# Redesigning a minibinder against a DUF4440 protein

The target was a DUF4440 domain-containing protein from Pseudomonadota.

Target sequence: MNAIIIPSLSLLLSLEEGVWRAFVAGDADADAALLDDDFVGVYASGFSNRDEHVAPLRAGPAAVRYQLDQARLVWAAPGAGLLSYRAQWLRPNAEQEETMYISSLWLRRDGRWRNLFSQDTPVP

Starting binder sequence: MSLTEIAKAQFAYLMKKKEYLEKTRDSVPPEKRNEFDNLLRMVKYIIGDVKKFAEYAKENGKPDEEKAEEIEQLYEQYKARFKEYMAQ

Here is the predicted structure of the unmutated complex.
């Protein structure tokens, strides 16, 4: 079986949903397994590395619920795809959902797909 | 078939698909636009790789076998994606 180097939208969205499930479960190990060692996140709070992305989940869930839509894929190169989508989600102890547009770069490395980069664009 | 003959056949196929995508651009419905853009981006990338492979083989008197294998993976996956696109 040949390695997938032209990812589908459904494949990348399924991987991204794995991160959201980890947020809902507070599952730090599941989150870590999906991130590249060199992960960079760009958030309103600033830059994040892999450990900084994962560590908060050891204290509990980061989301109560989520809904993803408007997903699109930009194929960047063999084994690399940029997934962009809209997320509507609820933080723990929040009363109102938030909307964000999120871009995540997924990379196939060492036989696995890993999130190398993610950036949130909050909707005020 | 030799690796060079395979590359010529791959090139011909890819050029036809690129031409088809370019000719149908204005007729693509919104729900297929994202995949259309990716197929056009992919086909241009793979054509570039085939050209580099052919140039290397000419300059060195033998093909780059590792590059040929990489092109074959891209080519076969592109064909499958294009077939799926046309079936929708």
């Amino acid at each position: 079986m040949n390695a997938i180097i032209i990812p589908s939208l459904s494949l990348l969205l399924s991987l991204e949903e794995g991160v959201w499930r980890a947020f809902v479960a507070g599952d730090a190990d599941a989150d870590a397994a999906l991130l590249d060692d060199d992960f960079v996140g760009v958030y309103a709070s600033g830059f994040s590395n892999r450990d900084e992305h994962v560590a908060p989940l050891r204290a509990g869930p980061a989301a109560v619920r989520y809904q993803l839509d408007q997903a699109r894929l930009v194929w960047a190169a063999p084994g690399a795809g940029l997934l962009s989508y809209r997320a509507q989600w609820l933080r723990p102890n929040a009363e109102q959902e938030e909307t964000m547009y999120i871009s995540s770069l997924w990379l196939r490395r060492d036989g696995r797909w890993r999130n190398l980069f993610s950036q949130d664009t909050p909707v005020p | 078939m030799s690796l060079t003959e395979i590359a010529k056949a791959q090139f011909a196929y890819l050029m036809k698909k690129k031409e088809y995508l370019e000719k149908t651009r204005d007729s693509v419905p919104p729900e297929k636009r994202n995949e259309f853009d990716n197929l056009l981006r992919m086909v241009k990338y793979i054509i570039g790789d085939v050209k580099k492979f052919a140039e290397y083989a000419k300059e060195n008197g033998k093909p780059d076998e590792e590059k040929a294998e990489e092109i074959e993976q891209l080519y076969e996956q592109y064909k499958a994606r294009f077939k799926e696109y046309m079936a929708q």

Nothing was measured in the laboratory: all structures and effects on binding were predicted by a model.

## Trial 1: N34E + N38H

N34E + N38H, in the binder's second helix, scored far below the starting design. Binder N34 had rested against target R72 and hydrogen-bonded to the backbone of target L73. Binder N38 had bonded to the backbone of target L73 and W75 and also touched W75. The variant could not be placed reliably on the target. Small, neutral amides plausibly suited the exposed backbone of this target strand, although neither substitution could be blamed individually.

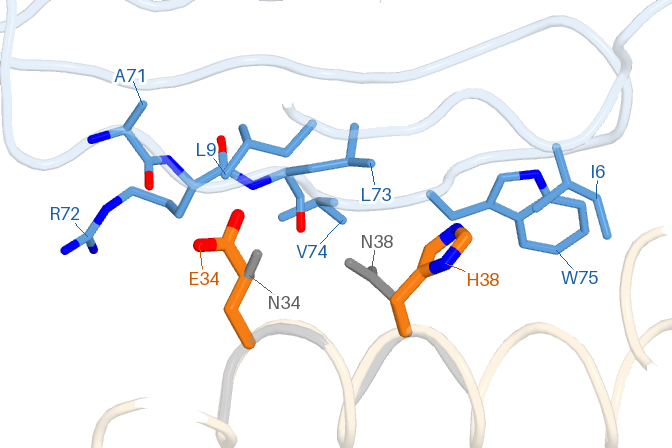
N34E + N38H overlaid on the earlier design's pose near target R72, L73, V74 and W75, with old side chains in gray, new ones in orange and target residues in blue. Only one of the repeated predictions is pictured each time, with dashes for its possible hydrogen bonds; the text counts only contacts that most of the models share.

## Trial 2: N38K + L74N

The predicted effect of N38K + L74N was strongly negative. Binder L74, in the third helix, had nestled against target I5, I6 and P78, all nonpolar loop residues. Asparagine brought a polar group to that patch, while lysine replaced the amide that had bonded to the target strand. Either change could have been costly, and no dependable binding pose emerged to distinguish them.

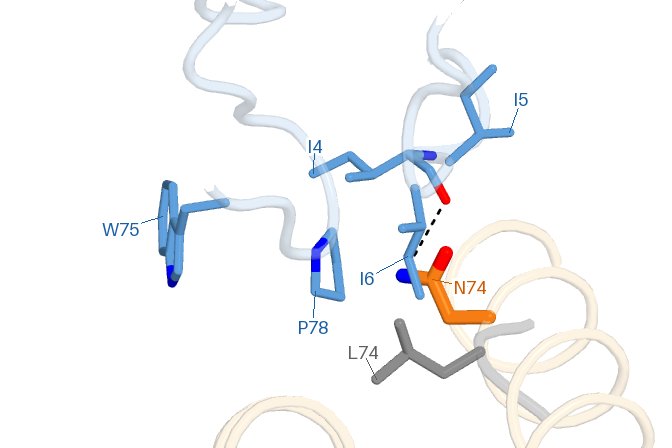
The binder's L74N substitution with target I4, I5, I6, W75 and P78.

## Trial 3: E55K

E55K scored about level with the starting design, which remained the running best. Neither glutamate nor lysine at this second-helix position kept up any contact with the target. That probably explained why even a reversal of charge made so little difference.

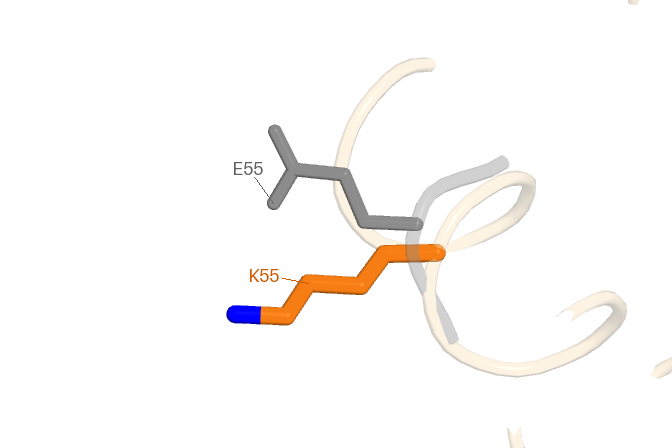
The binder's E55K substitution, with no target residue near enough to draw.

## Trial 4: N38D + Q77I

N38D + Q77I gave a much poorer predicted binder. From the third helix, binder Q77 had hydrogen-bonded to the backbone of target A3, I5 and I6 while lying against I4 and I6. An isoleucine side chain could form no such bonds. Aspartate at binder position 38 kept the shape of asparagine but added a charge and lacked its hydrogen-bond donor. The variant's placement was uncertain, perhaps because its hold on the target's loop and strand had been disturbed together.

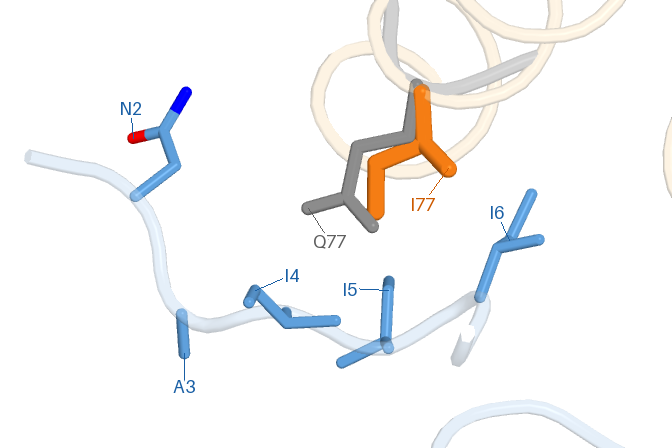
Q77I superimposed on the earlier design's pose beside target N2, A3, I4, I5 and I6.

## Trial 5: N38K + Y45R

N38K + Y45R was expected to reduce affinity sharply. The ring of binder Y45, in the second helix, had lain against target W75 and P78. The substitutions replaced that ring and the backbone-binding amide of N38 with long, positively charged side chains, a likely mismatch for the nonpolar surface around target W75. The model found no convincing arrangement of the complex, and the separate cost of Y45R remained unknown.

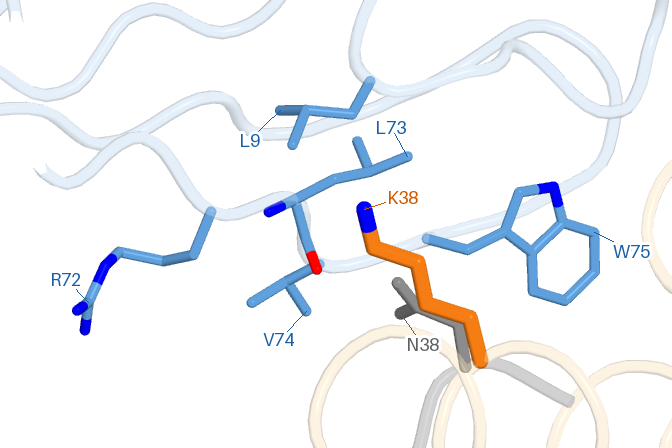
N38K laid onto the earlier design's pose with target L9, R72, L73, V74 and W75.

## Trial 6: E69D + K83E

E69D + K83E scored above the starting design and became the running best, so both substitutions were carried forward. These third-helix positions had no lasting contact with the target before or after, and the contacts therefore did not explain the gain. The pair made the binder more negative overall, which might have mattered indirectly, but neither substitution was tested alone.

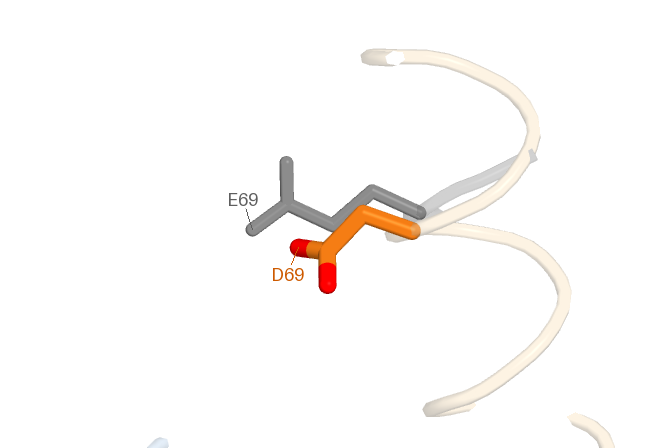
The binder's E69D substitution, with no target residue within drawing range.

## Trial 7: M42I

M42I was expected to enhance affinity greatly, and it joined E69D + K83E in the running best. Binder M42, in the second helix, had packed against target I6 and W75, bridging the target's N-terminal loop and its strand. Isoleucine kept the same partners, so any explanation had to be inferred from its shape. Shorter, branched and less flexible than methionine, it may have fitted this hydrophobic site more snugly and given up less freedom on binding.

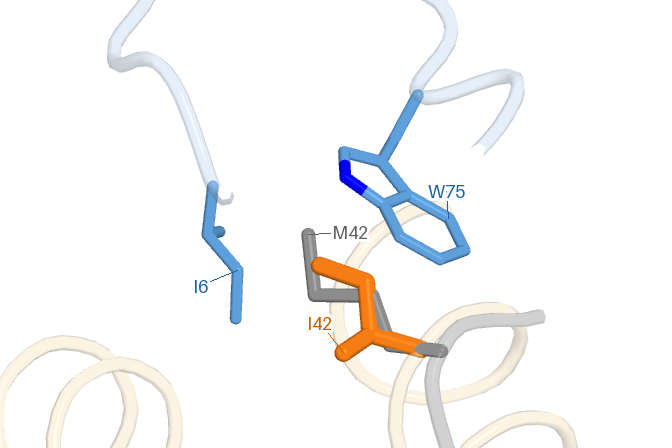
The binder's M42I substitution next to target I6 and W75.

## Trial 8: Q77E

The predicted effect of Q77E was negative. Binder E77 still bonded to the backbone of target I5 and I6 and lay against I4, I5 and I6, but the bond to target A3 was gone. Binder Q73 picked up a bond to that backbone and a contact with target I5, evidently without making up the difference. Glutamine can both donate and accept hydrogen bonds, whereas charged glutamate only accepts them, and the target loop seemed to favor a partner able to do both.

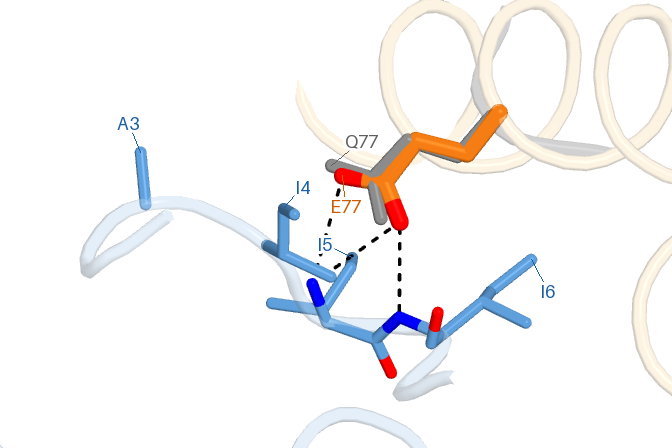
The binder's Q77E substitution alongside target A3, I4, I5 and I6.

## Trial 9: N38Y + R81G

With N38Y + R81G, the design scored far below the running best. Binder Y38 spread across target I6, L73, V74 and W75 and bonded to the backbone of P7, but gave up asparagine's bonds to the strand. In the third helix, glycine removed binder R81's packing against target I6 and its bonds to the backbone of I6 and P7. Binder L74 gained a contact with target W75. The added packing apparently could not offset the lost bonds or glycine's tendency to loosen a helix.

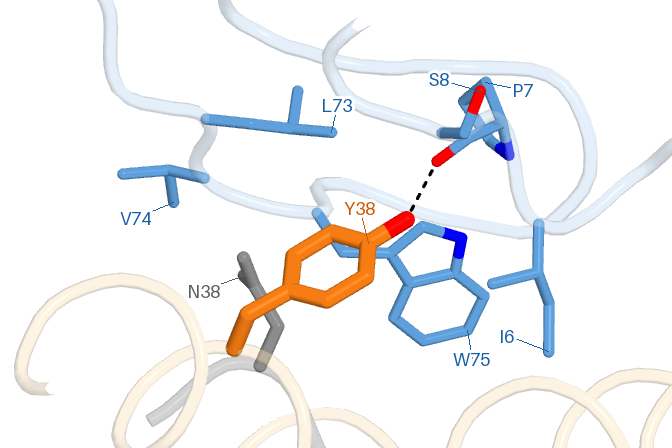
The binder's N38Y substitution among target I6, P7, S8, L73, V74 and W75.

## Trial 10: R41H + Y78R

R41H + Y78R produced a far poorer predicted binder than the running best. Binder R41, in the second helix, had leaned on target W75, while binder Y78, in the third, had only grazed target I6. No trustworthy pose was obtained for the variant. Histidine may have been too short to cover the tryptophan, or losing the tyrosine may have upset the binder's own packing.

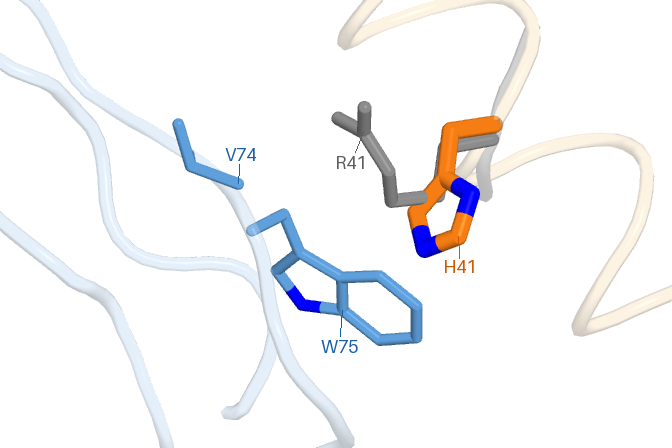
R41H overlaid on the earlier design's pose near target V74 and W75.

## Trial 11: N34Y

N34Y was expected to reduce affinity. The tyrosine stayed against target R72 and formed a hydrogen bond to it, but asparagine's bond to the backbone of target L73 disappeared. The exchange suggested that hydrogen bonds were not interchangeable here: one from a short side chain to an ordered backbone was probably worth more than one to a flexible arginine.

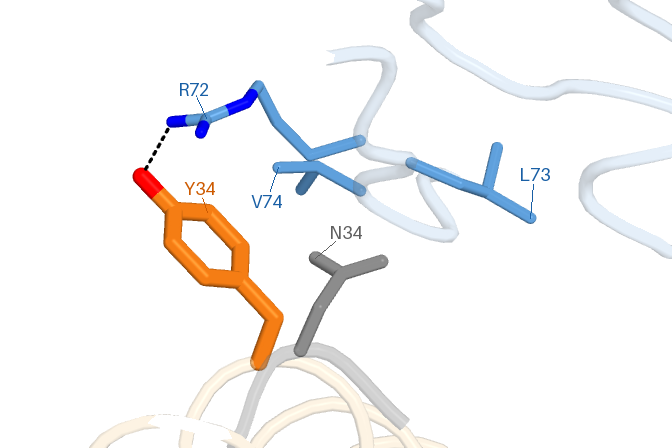
The binder's N34Y substitution with target R72, L73 and V74.

## Trial 12: N34F

N34F had a strongly negative predicted effect. Phenylalanine touched target R72 but could not bond to it or to the backbone of target L73, and binder R81 also lost its packing against target I6. Tyrosine, which differs only by a hydroxyl group, had cost less. The order of asparagine, then tyrosine, then phenylalanine implied that hydrogen bonding mattered more than bulk at this position.

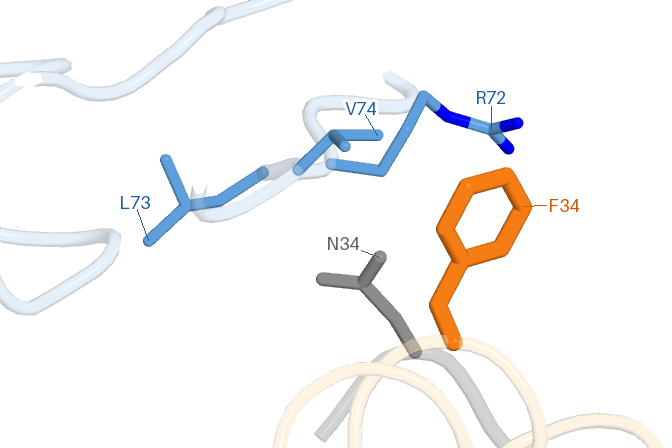
The binder's N34F substitution beside target R72, L73 and V74.

## Trial 13: R81E

R81E scored below the running best. Glutamate remained against target I6 but made none of arginine's bonds to the backbone of target I6 and P7, and binder Q77 lost contact with target I4. The missing bonds were not necessarily the cause. The substitution also brought a negative charge toward the loop's backbone carbonyl oxygens, which may have been unfavorable in itself.

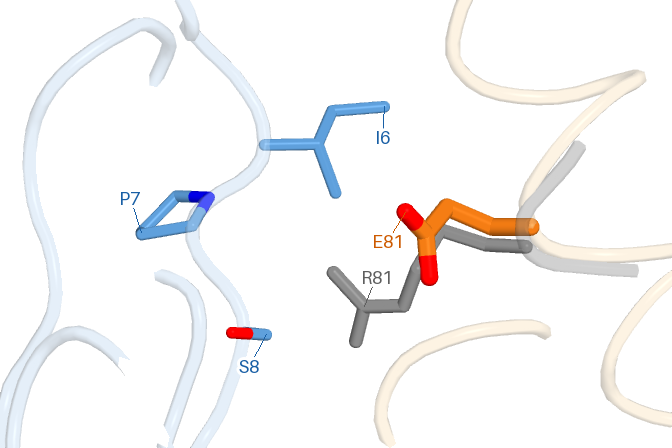
The binder's R81E substitution near target I6, P7 and S8.

## Trial 14: Q77D

Q77D made the design a poorer predicted binder. Aspartate preserved the packing against target I4 and I6 and the bonds to the backbone of I5 and I6. Like glutamate, however, it lost the bond to target A3, and binder R81 also let go of target P7. Acids of different lengths had now shown the same defect, which pointed to the value of glutamine's neutral, hydrogen-donating amide.

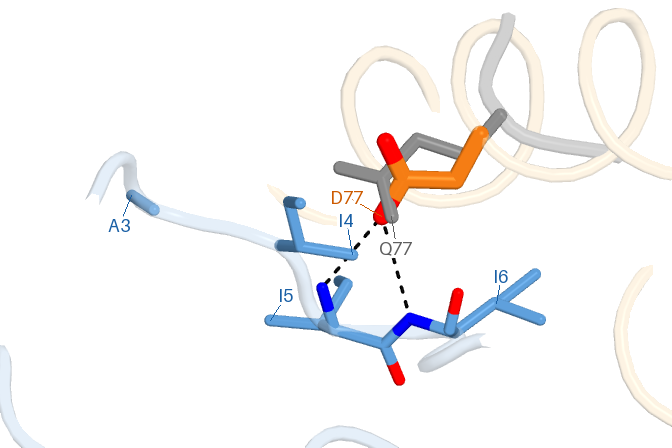
The binder's Q77D substitution with target A3, I4, I5 and I6.

## Trial 15: R41Y

For R41Y, the predicted effect was negative. Tyrosine lay against target W75 as arginine had, so the contacts offered no clear explanation. Arginine's flexible chain and positive charge may have complemented the electron-rich indole ring better than a rigid, neutral ring did.

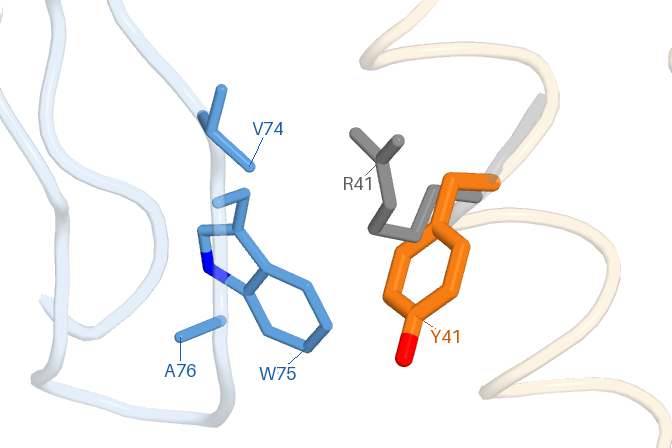
The binder's R41Y substitution next to target V74, W75 and A76.

## Trial 16: Q73N + R81A

Q73N + R81A left predicted affinity essentially unchanged and was not carried forward. Binder Q73, in the third helix, had only brushed target A3 and I5, whereas N73 settled against target N2 and I5. Alanine at binder position 81 gave up all of arginine's contacts. Either the new packing compensated for that loss, or R81 contributed less than its hydrogen bonds suggested. The result was compatible with charge having been part of the problem in R81E.

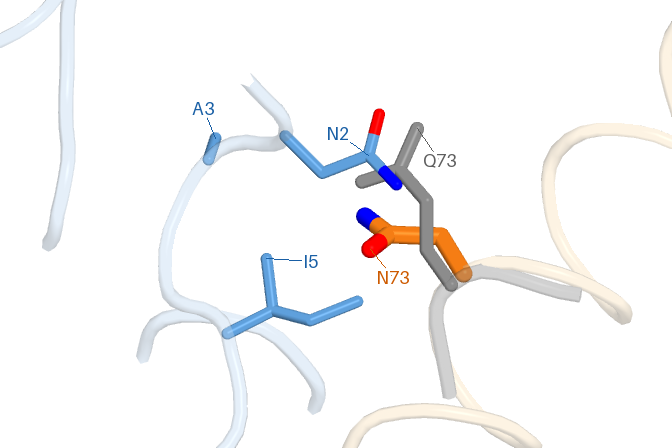
The binder's Q73N substitution alongside target N2, A3 and I5.

## Trial 17: N34K + Q77E

N34K + Q77E scored far below the running best. The pair removed amides that had bonded to the target's strand and loop, and the model could no longer position the binder with confidence. Because Q77E alone had been less damaging, N34K probably added to the loss. Lysine would have been a poor fit for the bond to target L73 and would have placed a positive charge beside target R72.

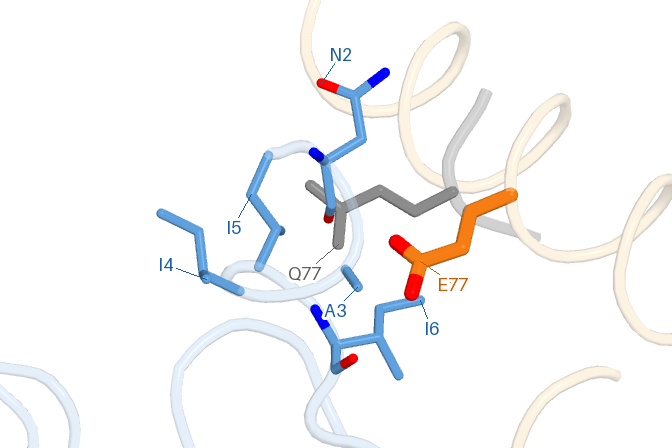
The binder's Q77E substitution with target N2, A3, I4, I5 and I6.

## Trial 18: N38W

N38W was expected to reduce affinity by a wide margin. Tryptophan touched target L73 but lost asparagine's bonds to the backbone of target L73 and W75. Elsewhere, binder Q77 gained packing against target I5, and binder R81 lost its bond to target P7, hinting that the bulky ring had shifted the interface. This trial isolated position 38 and supported the inference that it needed a compact partner for the strand backbone.

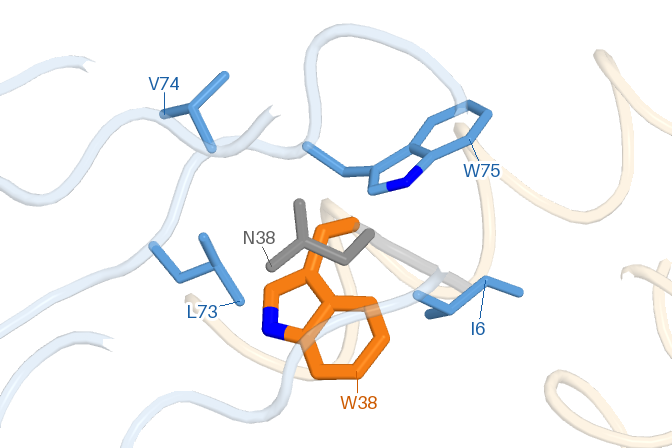
The binder's N38W substitution among target I6, L73, V74 and W75.

## Trial 19: L74M + R81E

L74M + R81E yielded a much poorer predicted binder. Binder L74 had reached target I5, I6 and P78, but methionine retained only I5, and binder E81 scarcely met target I6. Binder Q77 gained packing against target I5 while losing its bond to A3 and its contact with I4. The loss exceeded that of R81E alone, suggesting that branched leucine filled this hydrophobic patch better than methionine.

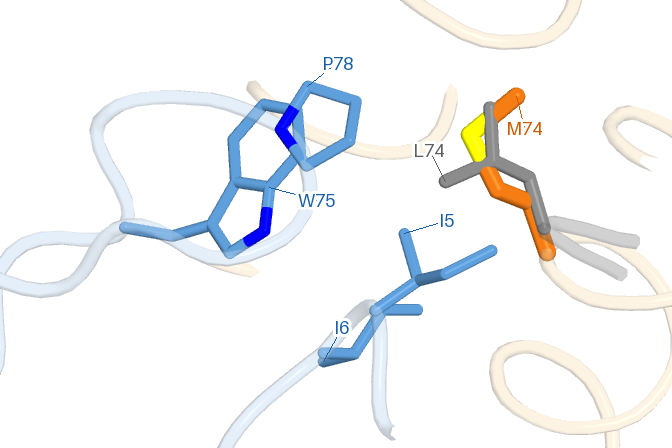
The binder's L74M substitution near target I5, I6, W75 and P78.

## The final design

The best design overall came from trial 7 and carried M42I + E69D + K83E. It scored far above the starting design, and its interface was modelled with confidence.

Final binder sequence: MSLTEIAKAQFAYLMKKKEYLEKTRDSVPPEKRNEFDNLLRIVKYIIGDVKKFAEYAKENGKPDEEKADEIEQLYEQYKARFEEYMAQ

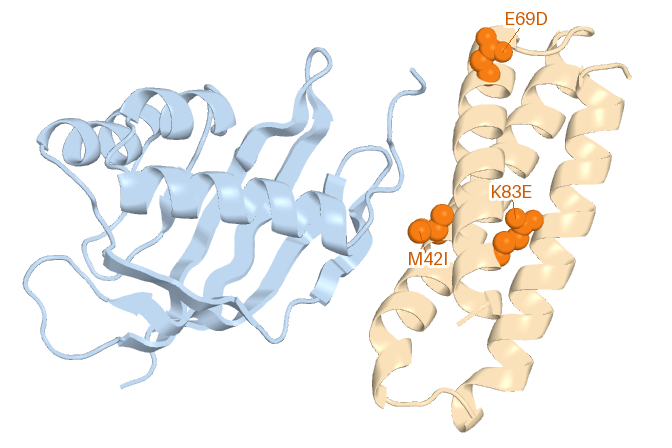
The whole final complex, with the target in pale blue, the binder in pale orange and the side chains that differ from the start as orange spheres.

## What the target wanted from a binder

The predictions favored nonpolar side chains over the patch formed by target I5, I6, W75 and P78. Isoleucine at binder position 42 gave the clearest gain, and leucine appeared preferable at position 74, so a branched side chain seemed to beat methionine at both sites. Binder Y45 and R41 completed the cover over target W75, with arginine preferred to tyrosine at position 41.

Around this patch, the predictions favored neutral amides that bonded to the target's backbone: binder N34 and N38 along the strand, and binder Q77 along the N-terminal loop. Every variant that replaced one of them scored lower. Binder R81 also bonded to the loop but was more negotiable, since alanine was tolerated there alongside Q73N. Away from the interface, E69D + K83E was favored as a pair, for reasons the contacts did not reveal.

The predictions argued against aromatic rings at binder positions 34 and 38, and against acids at 77 and 81. Paired substitutions also cast doubt, less conclusively, on charged residues at binder positions 34, 38 and 45 and on a polar residue at 74.